The binder covers a patch built mainly from two helical stretches of its target, a helix-turn-helix transcriptional regulator from Micrococcales, along with neighbouring strand and loop residues. Charged side chains sit beside small hydrophobic ones on this surface. The binder is a nanobody, and residues are numbered sequentially along each chain, with no antibody numbering scheme.

The target sequence: MPDSSTTPRGRTGRGDAPSPIRCHLDEVLAARGMTLTELSREAGISVTNLSLLKNNHVRAIRYSTLEALCRVLDCQPGDLLTHLADGEDPA

The starting nanobody: EVQLVESGGGVVQPGGSLRLSCVASRIIPNLDFAAWYRQTPGNQRDWLATIFPSGMISYADSVKGRFTVSRDNAKNTVYLQMNSLRPEDTALYYCRDPNRDYWGQGTLVTVSS

This is the structural model for those sequences.
Amino acid sequence: MPDSSTTPRGRTGRGDAPSPIRCHLDEVLAARGMTLTELSREAGISVTNLSLLKNNHVRAIRYSTLEALCRVLDCQPGDLLTHLADGEDPA
Amino acid sequence: EVQLVESGGGVVQPGGSLRLSCVASRIIPNLDFAAWYRQTPGNQRDWLATIFPSGMISYADSVKGRFTVSRDNAKNTVYLQMNSLRPEDTALYYCRDPNRDYWGQGTLVTVSS
Repeated sequence: MPDSSTTPRGRTGRGDAPSPIRCHLDEVLAARGMTLTELSREAGISVTNLSLLKNNHVRAIRYSTLEALCRVLDCQPGDLLTHLADGEDPA
Repeated sequence: EVQLVESGGGVVQPGGSLRLSCVASRIIPNLDFAAWYRQTPGNQRDWLATIFPSGMISYADSVKGRFTVSRDNAKNTVYLQMNSLRPEDTALYYCRDPNRDYWGQGTLVTVSS
């Protein structure tokens, strides 16, 4: 059972460990035949911020950003972001 | 170790049809996000189609109108219906879970007379 009562919960674990929230911007871009640069222009989000999102380097996403992405890409939030259940899932 | 198993490949004449299946193991409890690829020797895998969690489906131009993706959540299975097959569709076909980046072992499709 997880012990969450007195142990600090840091997000500073193993440096490059991926977030349990996966971003699938690459898959949606491919599905729409759209480049990152085109999405940046259409959604009004910098290429730098989109690159960080696509590579799982963000800790948060604003609802306004998520709305803009979904509107421009004609998709649902759950197509862009998914949750992997925690646990030792063997490859 | 095998999380995804493709099946349904075989030898078929040009103009024929095949239905491929991708069955997920229980470590993928809900295969609602899946993609199909194919590969010929000496080449990279080519993307064919993706079905997204919302049910949105997208196809590569080379297969639009001929291939159809569907899923059966009760069976934890994704299908690729391939119609009007051509010799250039001959390849090893793979299923992928983009959520976990798992790939199946592939199923061979040969389109020849």

Every structure and binding change here comes from a computer's assessment of predicted interfaces, and nothing is measured. Each mutant is compared with the running best, which at first is the starting nanobody.

## Tyrosine at position 52

How does F52Y, in CDR2, affect affinity for the target? Predicted affinity falls sharply.

The binder's Phe52 rests against the target's Glu27, Val28, Ala31 and Asp79, bridging both helical stretches. Tyrosine adds only a hydroxyl, yet no reliable binding pose emerges. The site may lack room for that group, or a way to satisfy it.

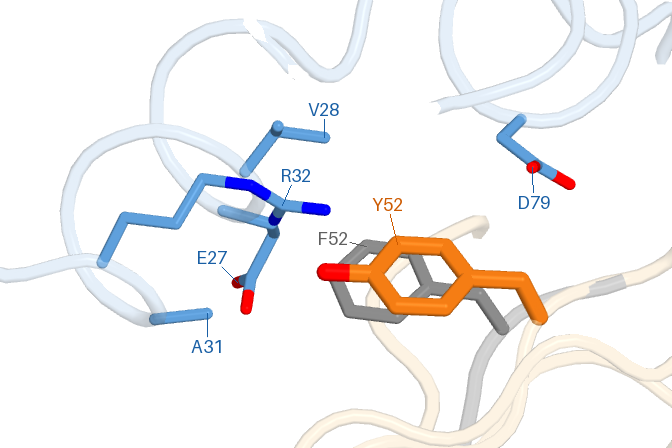
F52Y beside the target's Glu27, Val28, Ala31, Arg32 and Asp79, with the old side chain gray, the new one orange and target residues blue. Throughout, dashed lines are the polar contacts of just the one model drawn; the discussion ignores those that don't recur across predictions.

## Leucine at position 33

What happens to binding if we introduce F33L in CDR1? It is predicted to decrease.

The binder's Phe33 lies against the target's His24 and Glu27. Leucine keeps only the His24 contact, and the pose shifts. A shorter, branched side chain probably cannot cover both residues as the flat ring does.

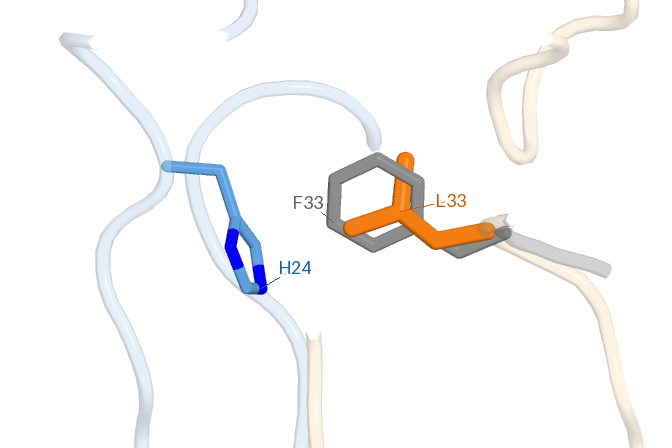
F33L near the target's His24, with the old binder laid onto the new pose.

## Leucine at position 52

Is F52L a gain, a loss or neutral for binding? A large predicted loss.

Leucine is hydrophobic like the phenylalanine it replaces, but the model finds no convincing way to dock this mutant. The target's surface around Val28 and Ala31 seems to need the ring's shape as well as its nonpolar character.

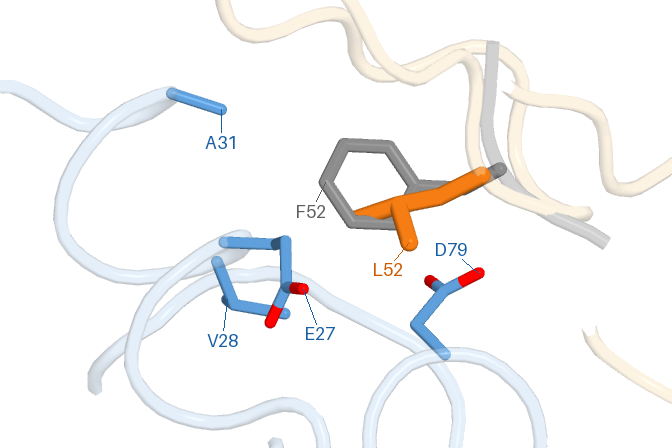
F52L with the target's Glu27, Val28, Ala31 and Asp79.

## Isoleucine at position 102

Should the Y102I mutant bind worse than the running best? No, it is expected to bind about the same.

Neither tyrosine nor isoleucine at this CDR3 position stays in contact with the target, so there is little at the interface to win or lose. Tyr102 remains.

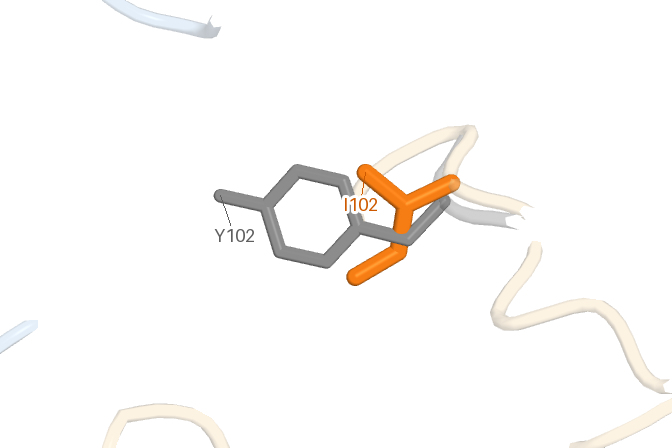
Y102I, with the old binder laid onto the new pose and no target residue close enough to draw.

## Asparagine at position 27

Does the binder gain or lose affinity with I27N? Neither, as predicted affinity is conserved.

Ile27, in the binder's CDR1, only grazes Asp89 and Pro90 near the target's C-terminus. Asparagine brushes the target's Gly87 and Glu88 instead. Such glancing contacts appear to count for little, polar or not, and the change is not kept.

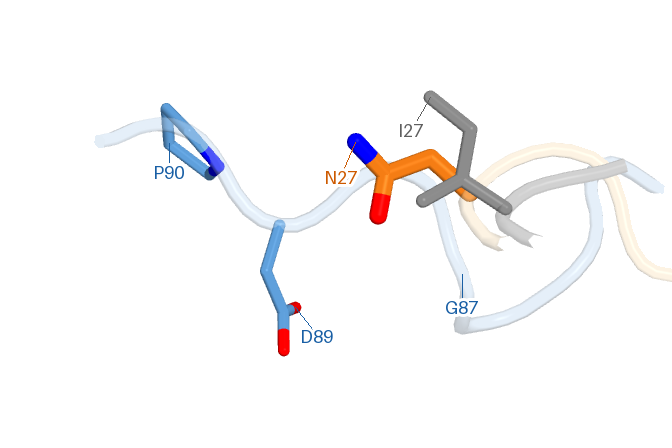
I27N near the target's Gly87, Asp89 and Pro90.

## Serine at position 29

What effect does P29S have on affinity? The prediction shows no discernible effect.

Replacing proline can loosen a loop, but this CDR1 position has no lasting contact with the target before or after. Any added flexibility seems not to matter, and the binder keeps Pro29.

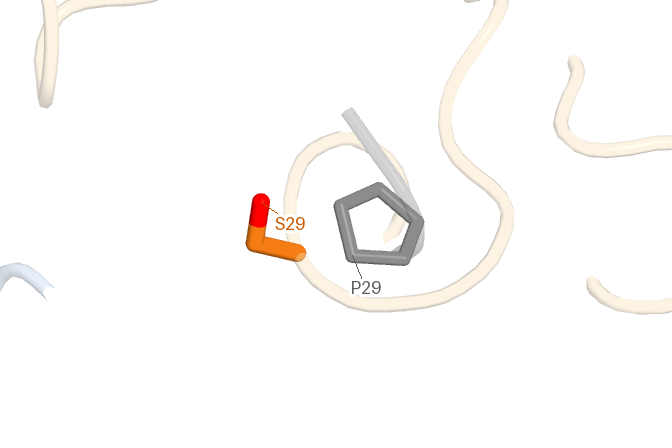
P29S, with the old binder laid onto the new pose and no target residue within drawing range.

## Glutamine at position 33

And if we introduce F33Q? Modelled binding drops steeply.

Glutamine could in principle hydrogen bond to the target's His24 or Glu27, the residues that Phe33 covers. Instead, the complex no longer has a dependable pose. A flexible polar chain is apparently a poorer substitute for the ring than leucine is.

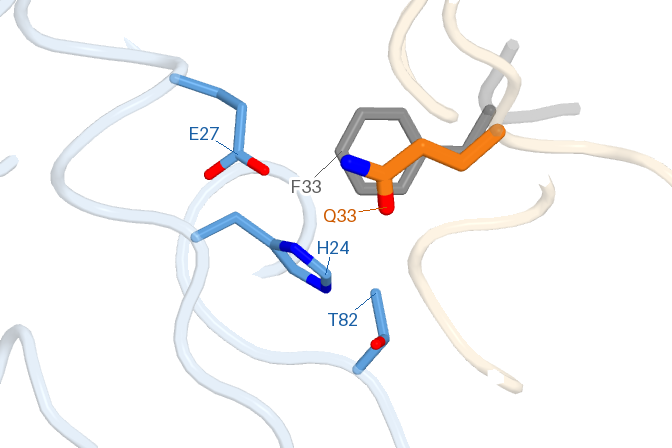
F33Q with the target's His24, Glu27 and Thr82.

## Serine at position 99

Would you call N99S a gain, a loss or neutral? A predicted gain.

Asn99, in the binder's CDR3, makes a backbone hydrogen bond to the target's Arg22 and another hydrogen bond to its Thr82. Serine retains only the Thr82 bond in this model, so the contacts do not explain the improvement. The smaller polar side chain may simply fit more easily against these strand residues. N99S joins the running best.

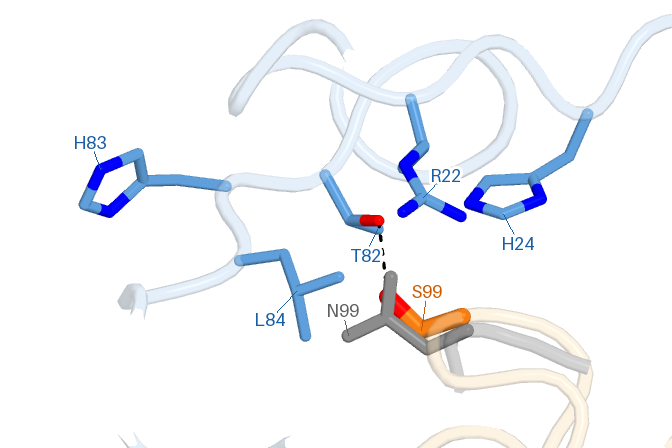
N99S among the target's Arg22, His24, Thr82, His83 and Leu84.

## Lysine at position 52

Is the F52K mutant expected to bind worse than the running best? Yes, far worse.

A positive charge might seem a good match for the target's Glu27 and Asp79, but no trustworthy pose results. Phe52 also covers the target's Val28 and Ala31, and a thin, charged lysine is unlikely to reproduce that packing.

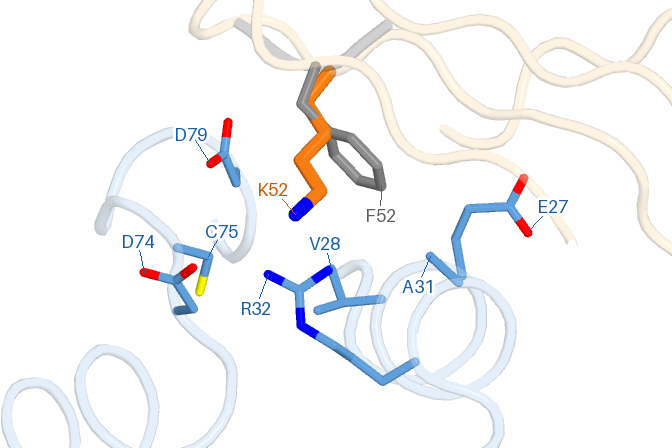
F52K with the target's Glu27, Val28, Ala31, Arg32, Asp74, Cys75 and Asp79.

## Arginine at position 54

Does S54R gain or lose affinity? It loses a great deal of predicted affinity.

Ser54, in CDR2, touches the target's Gln76 and hydrogen bonds to its Asp79 through both backbone and side chain. Arginine lies against the target's Gln76 and Gly78, loses both bonds and forms no salt bridge. The binder's Pro53 also comes off Gly78.

New contacts, from the binder's Trp47 to the target's Ala30 and Ala31 and from its Met56 to Asp79, do not compensate. Serine's short reach probably suits this aspartate better than an opposite charge on a long chain.

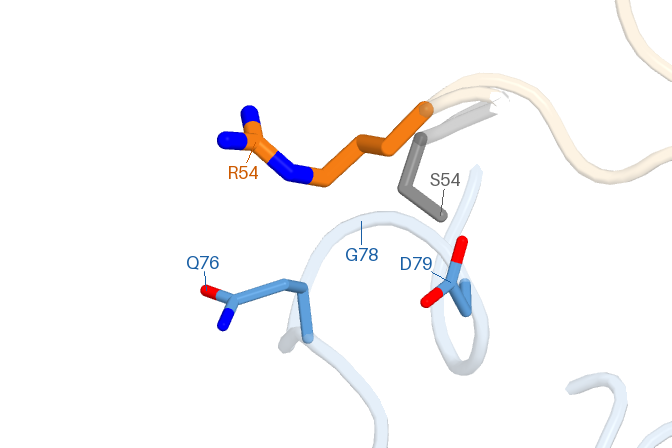
S54R beside the target's Gln76, Gly78 and Asp79.

## Tryptophan at position 56

How does M56W change affinity? Predicted affinity increases.

In the running best, Met56 of CDR2 only skims the target's Arg32, Asp74, Cys75 and Asp79. Tryptophan settles against the target's Val28, Ala31, Arg32 and Cys75, and the binder's framework residue Trp47 gains a contact with Ala31. The broad indole ring likely fills space that methionine leaves open. M56W is carried forward alongside N99S.

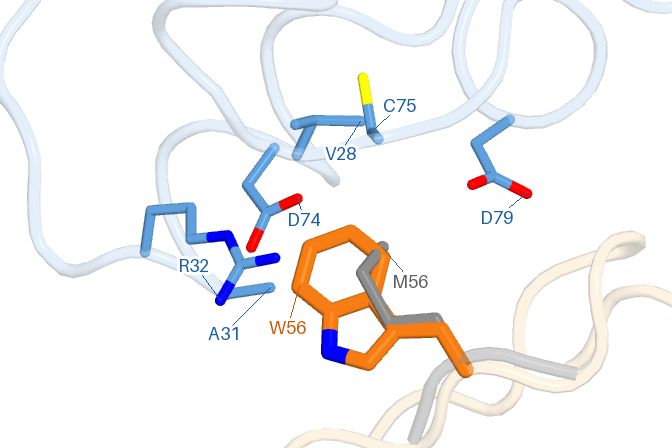
M56W with the target's Val28, Ala31, Arg32, Asp74, Cys75 and Asp79.

## Leucine at position 52, with Trp56 present

What happens when F52L is made in this updated binder? Predicted binding decreases sharply.

As before, trading the ring for leucine leaves no credible pose. Trp56 shares the target's Val28 and Ala31 with Phe52, but it evidently cannot stand in for that residue.

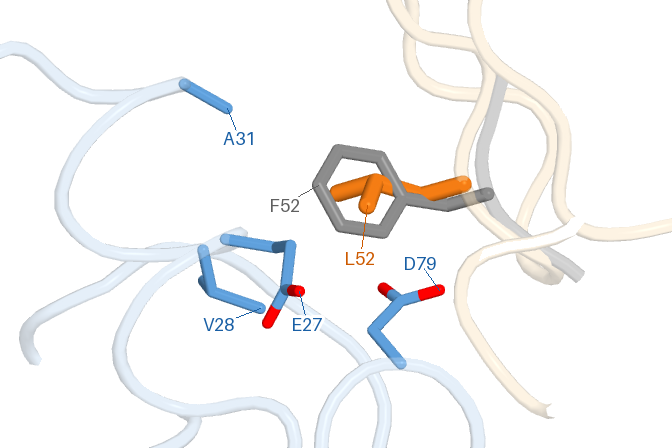
F52L beside the target's Glu27, Val28, Ala31 and Asp79.

## Alanine at position 58

Gain, loss or neutral: which is S58A? A gain, according to the prediction.

Ser58, in CDR2, touches the target's Ala31 and hydrogen bonds to its backbone. Alanine gives up the bond and keeps the packing. A methyl group may suit this nonpolar spot better, since a hydroxyl must shed water to bind and its new bond may not repay that cost. S58A enters the running best.

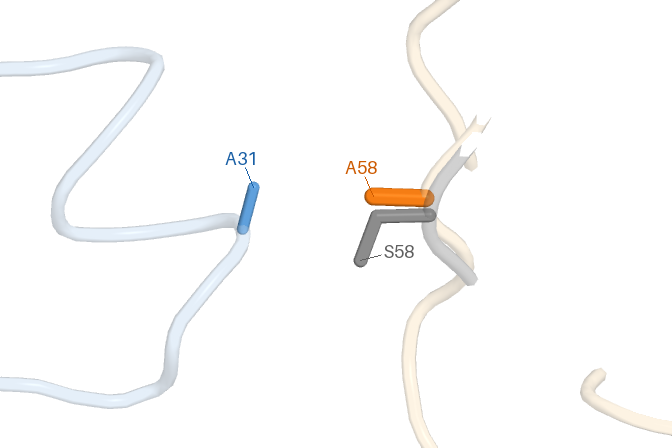
S58A next to the target's Ala31.

## Threonine at position 102

Should Y102T bind worse than the running best? No, modelled binding is about the same.

Threonine, like tyrosine and isoleucine, makes no persistent contact with the target from here. Aromatic, aliphatic and small polar residues all seem acceptable, and Tyr102 stays.

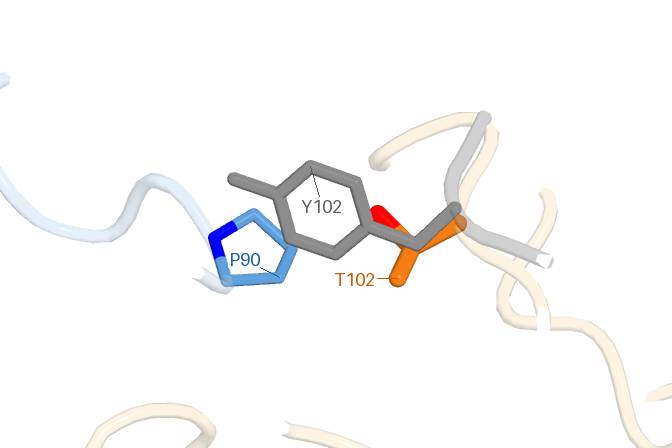
Y102T near the target's Pro90.

## Histidine at position 33

Is affinity gained or lost with F33H? It is predicted to be lost, to a clear degree.

Histidine still rests on the target's His24 and replaces phenylalanine's packing on Glu27 with a hydrogen bond. Meanwhile, the binder's Arg96 loses its salt bridge to that same glutamate. The new bond may compete with the salt bridge, making it a poor trade.

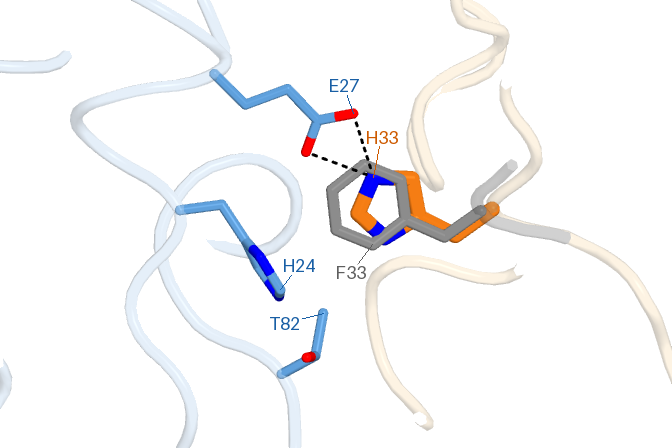
F33H with the target's His24, Glu27 and Thr82.

## Leucine at position 56

What does W56L do to affinity? Computed affinity decreases.

Of the target residues under Trp56, leucine holds on to Arg32 but misses Val28, Ala31 and Cys75. The binder's Trp47 loses its Ala31 contact too. Both leucine and methionine trail tryptophan, which suggests that this position rewards a wide, flat surface.

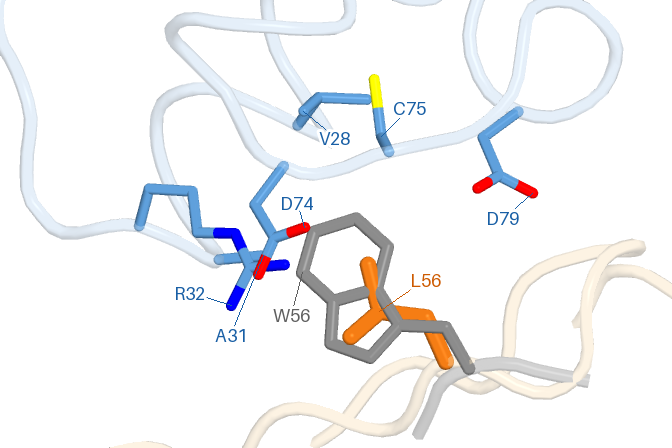
W56L among the target's Val28, Ala31, Arg32, Asp74, Cys75 and Asp79.

## Valine at position 52

What becomes of binding with F52V? It is predicted to fall a long way.

Valine reaches only the target's Asp79, giving up Glu27, Val28 and Ala31, and the pose moves. The binder's Pro53 now touches Asp79 and its Trp56 hydrogen bonds to it, but these additions apparently cannot replace a ring spanning both helical stretches.

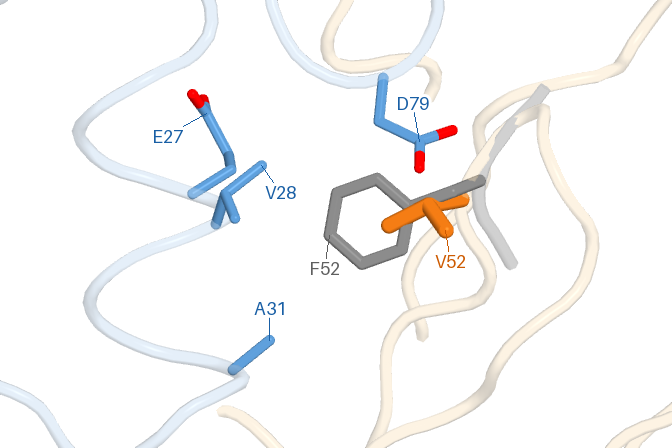
F52V with the target's Glu27, Val28, Ala31 and Asp79.

## Valine at position 58

Does A58V count as a gain, a loss or neutral? A predicted loss.

Valine touches the target's Ala31 just as alanine does, but the binder's Trp47 no longer does. The extra methyl groups may crowd that neighbour away. With serine also behind alanine, the position seems to prefer a residue that is both small and nonpolar.

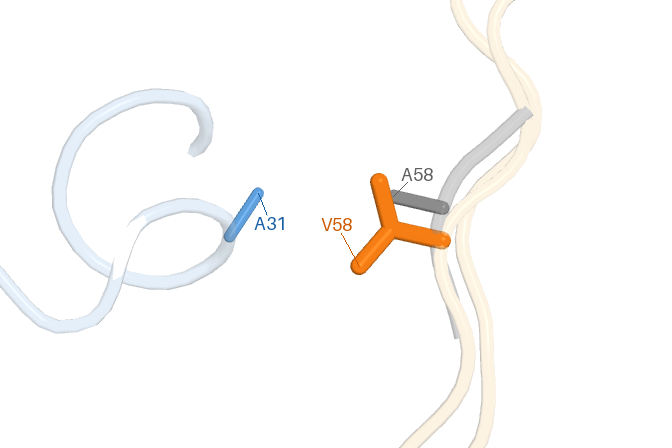
A58V beside the target's Ala31.

## What this target wants from a binder

The best design overall combines N99S, M56W and S58A. It has a confidently modelled interface and is predicted to bind far better than the starting nanobody.

Its sequence: EVQLVESGGGVVQPGGSLRLSCVASRIIPNLDFAAWYRQTPGNQRDWLATIFPSGWIAYADSVKGRFTVSRDNAKNTVYLQMNSLRPEDTALYYCRDPSRDYWGQGTLVTVSS

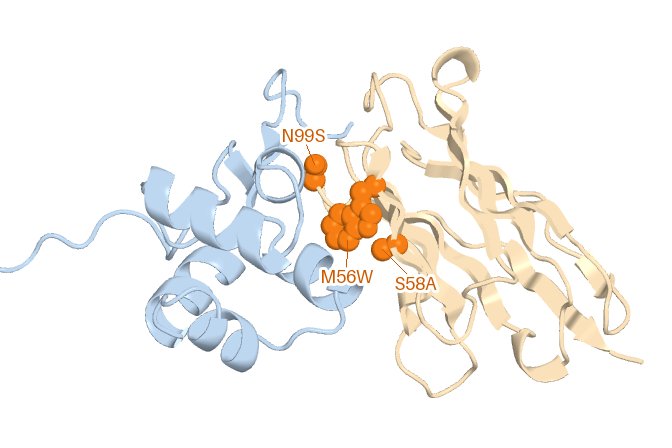
The whole final complex, with the target pale blue, the binder pale orange and the side chains that differ from the start as orange spheres.

The predictions favor aromatic rings over the target's helical patch. Phenylalanine at binder position 52 is especially hard to replace, with tyrosine, leucine, lysine and valine all faring far worse. Tryptophan at 56 extends the coverage to the target's Arg32 and Cys75. Phenylalanine at 33 covers the target's His24 and Glu27 while leaving the salt bridge from the binder's Arg96 intact.

Around these rings, the predictions favor small side chains. Serine at 54 bonds to the target's Asp79, and alanine at 58 leaves room for the binder's Trp47 on the target's Ala30 and Ala31. Serine at 99 bonds to the target's Thr82, with the backbone bond to Arg22 present again in the final model. The binder's Pro53, Pro98 and Arg100 touch the target's Gly78, Glu27 and Leu84 respectively, but go untested, while the changes tried at binder positions 27, 29 and 102 make little difference.

The predictions argue against shrinking the rings or making them more polar, adding bulk at 54 or 58, and placing a positive charge merely because an acidic target residue is nearby.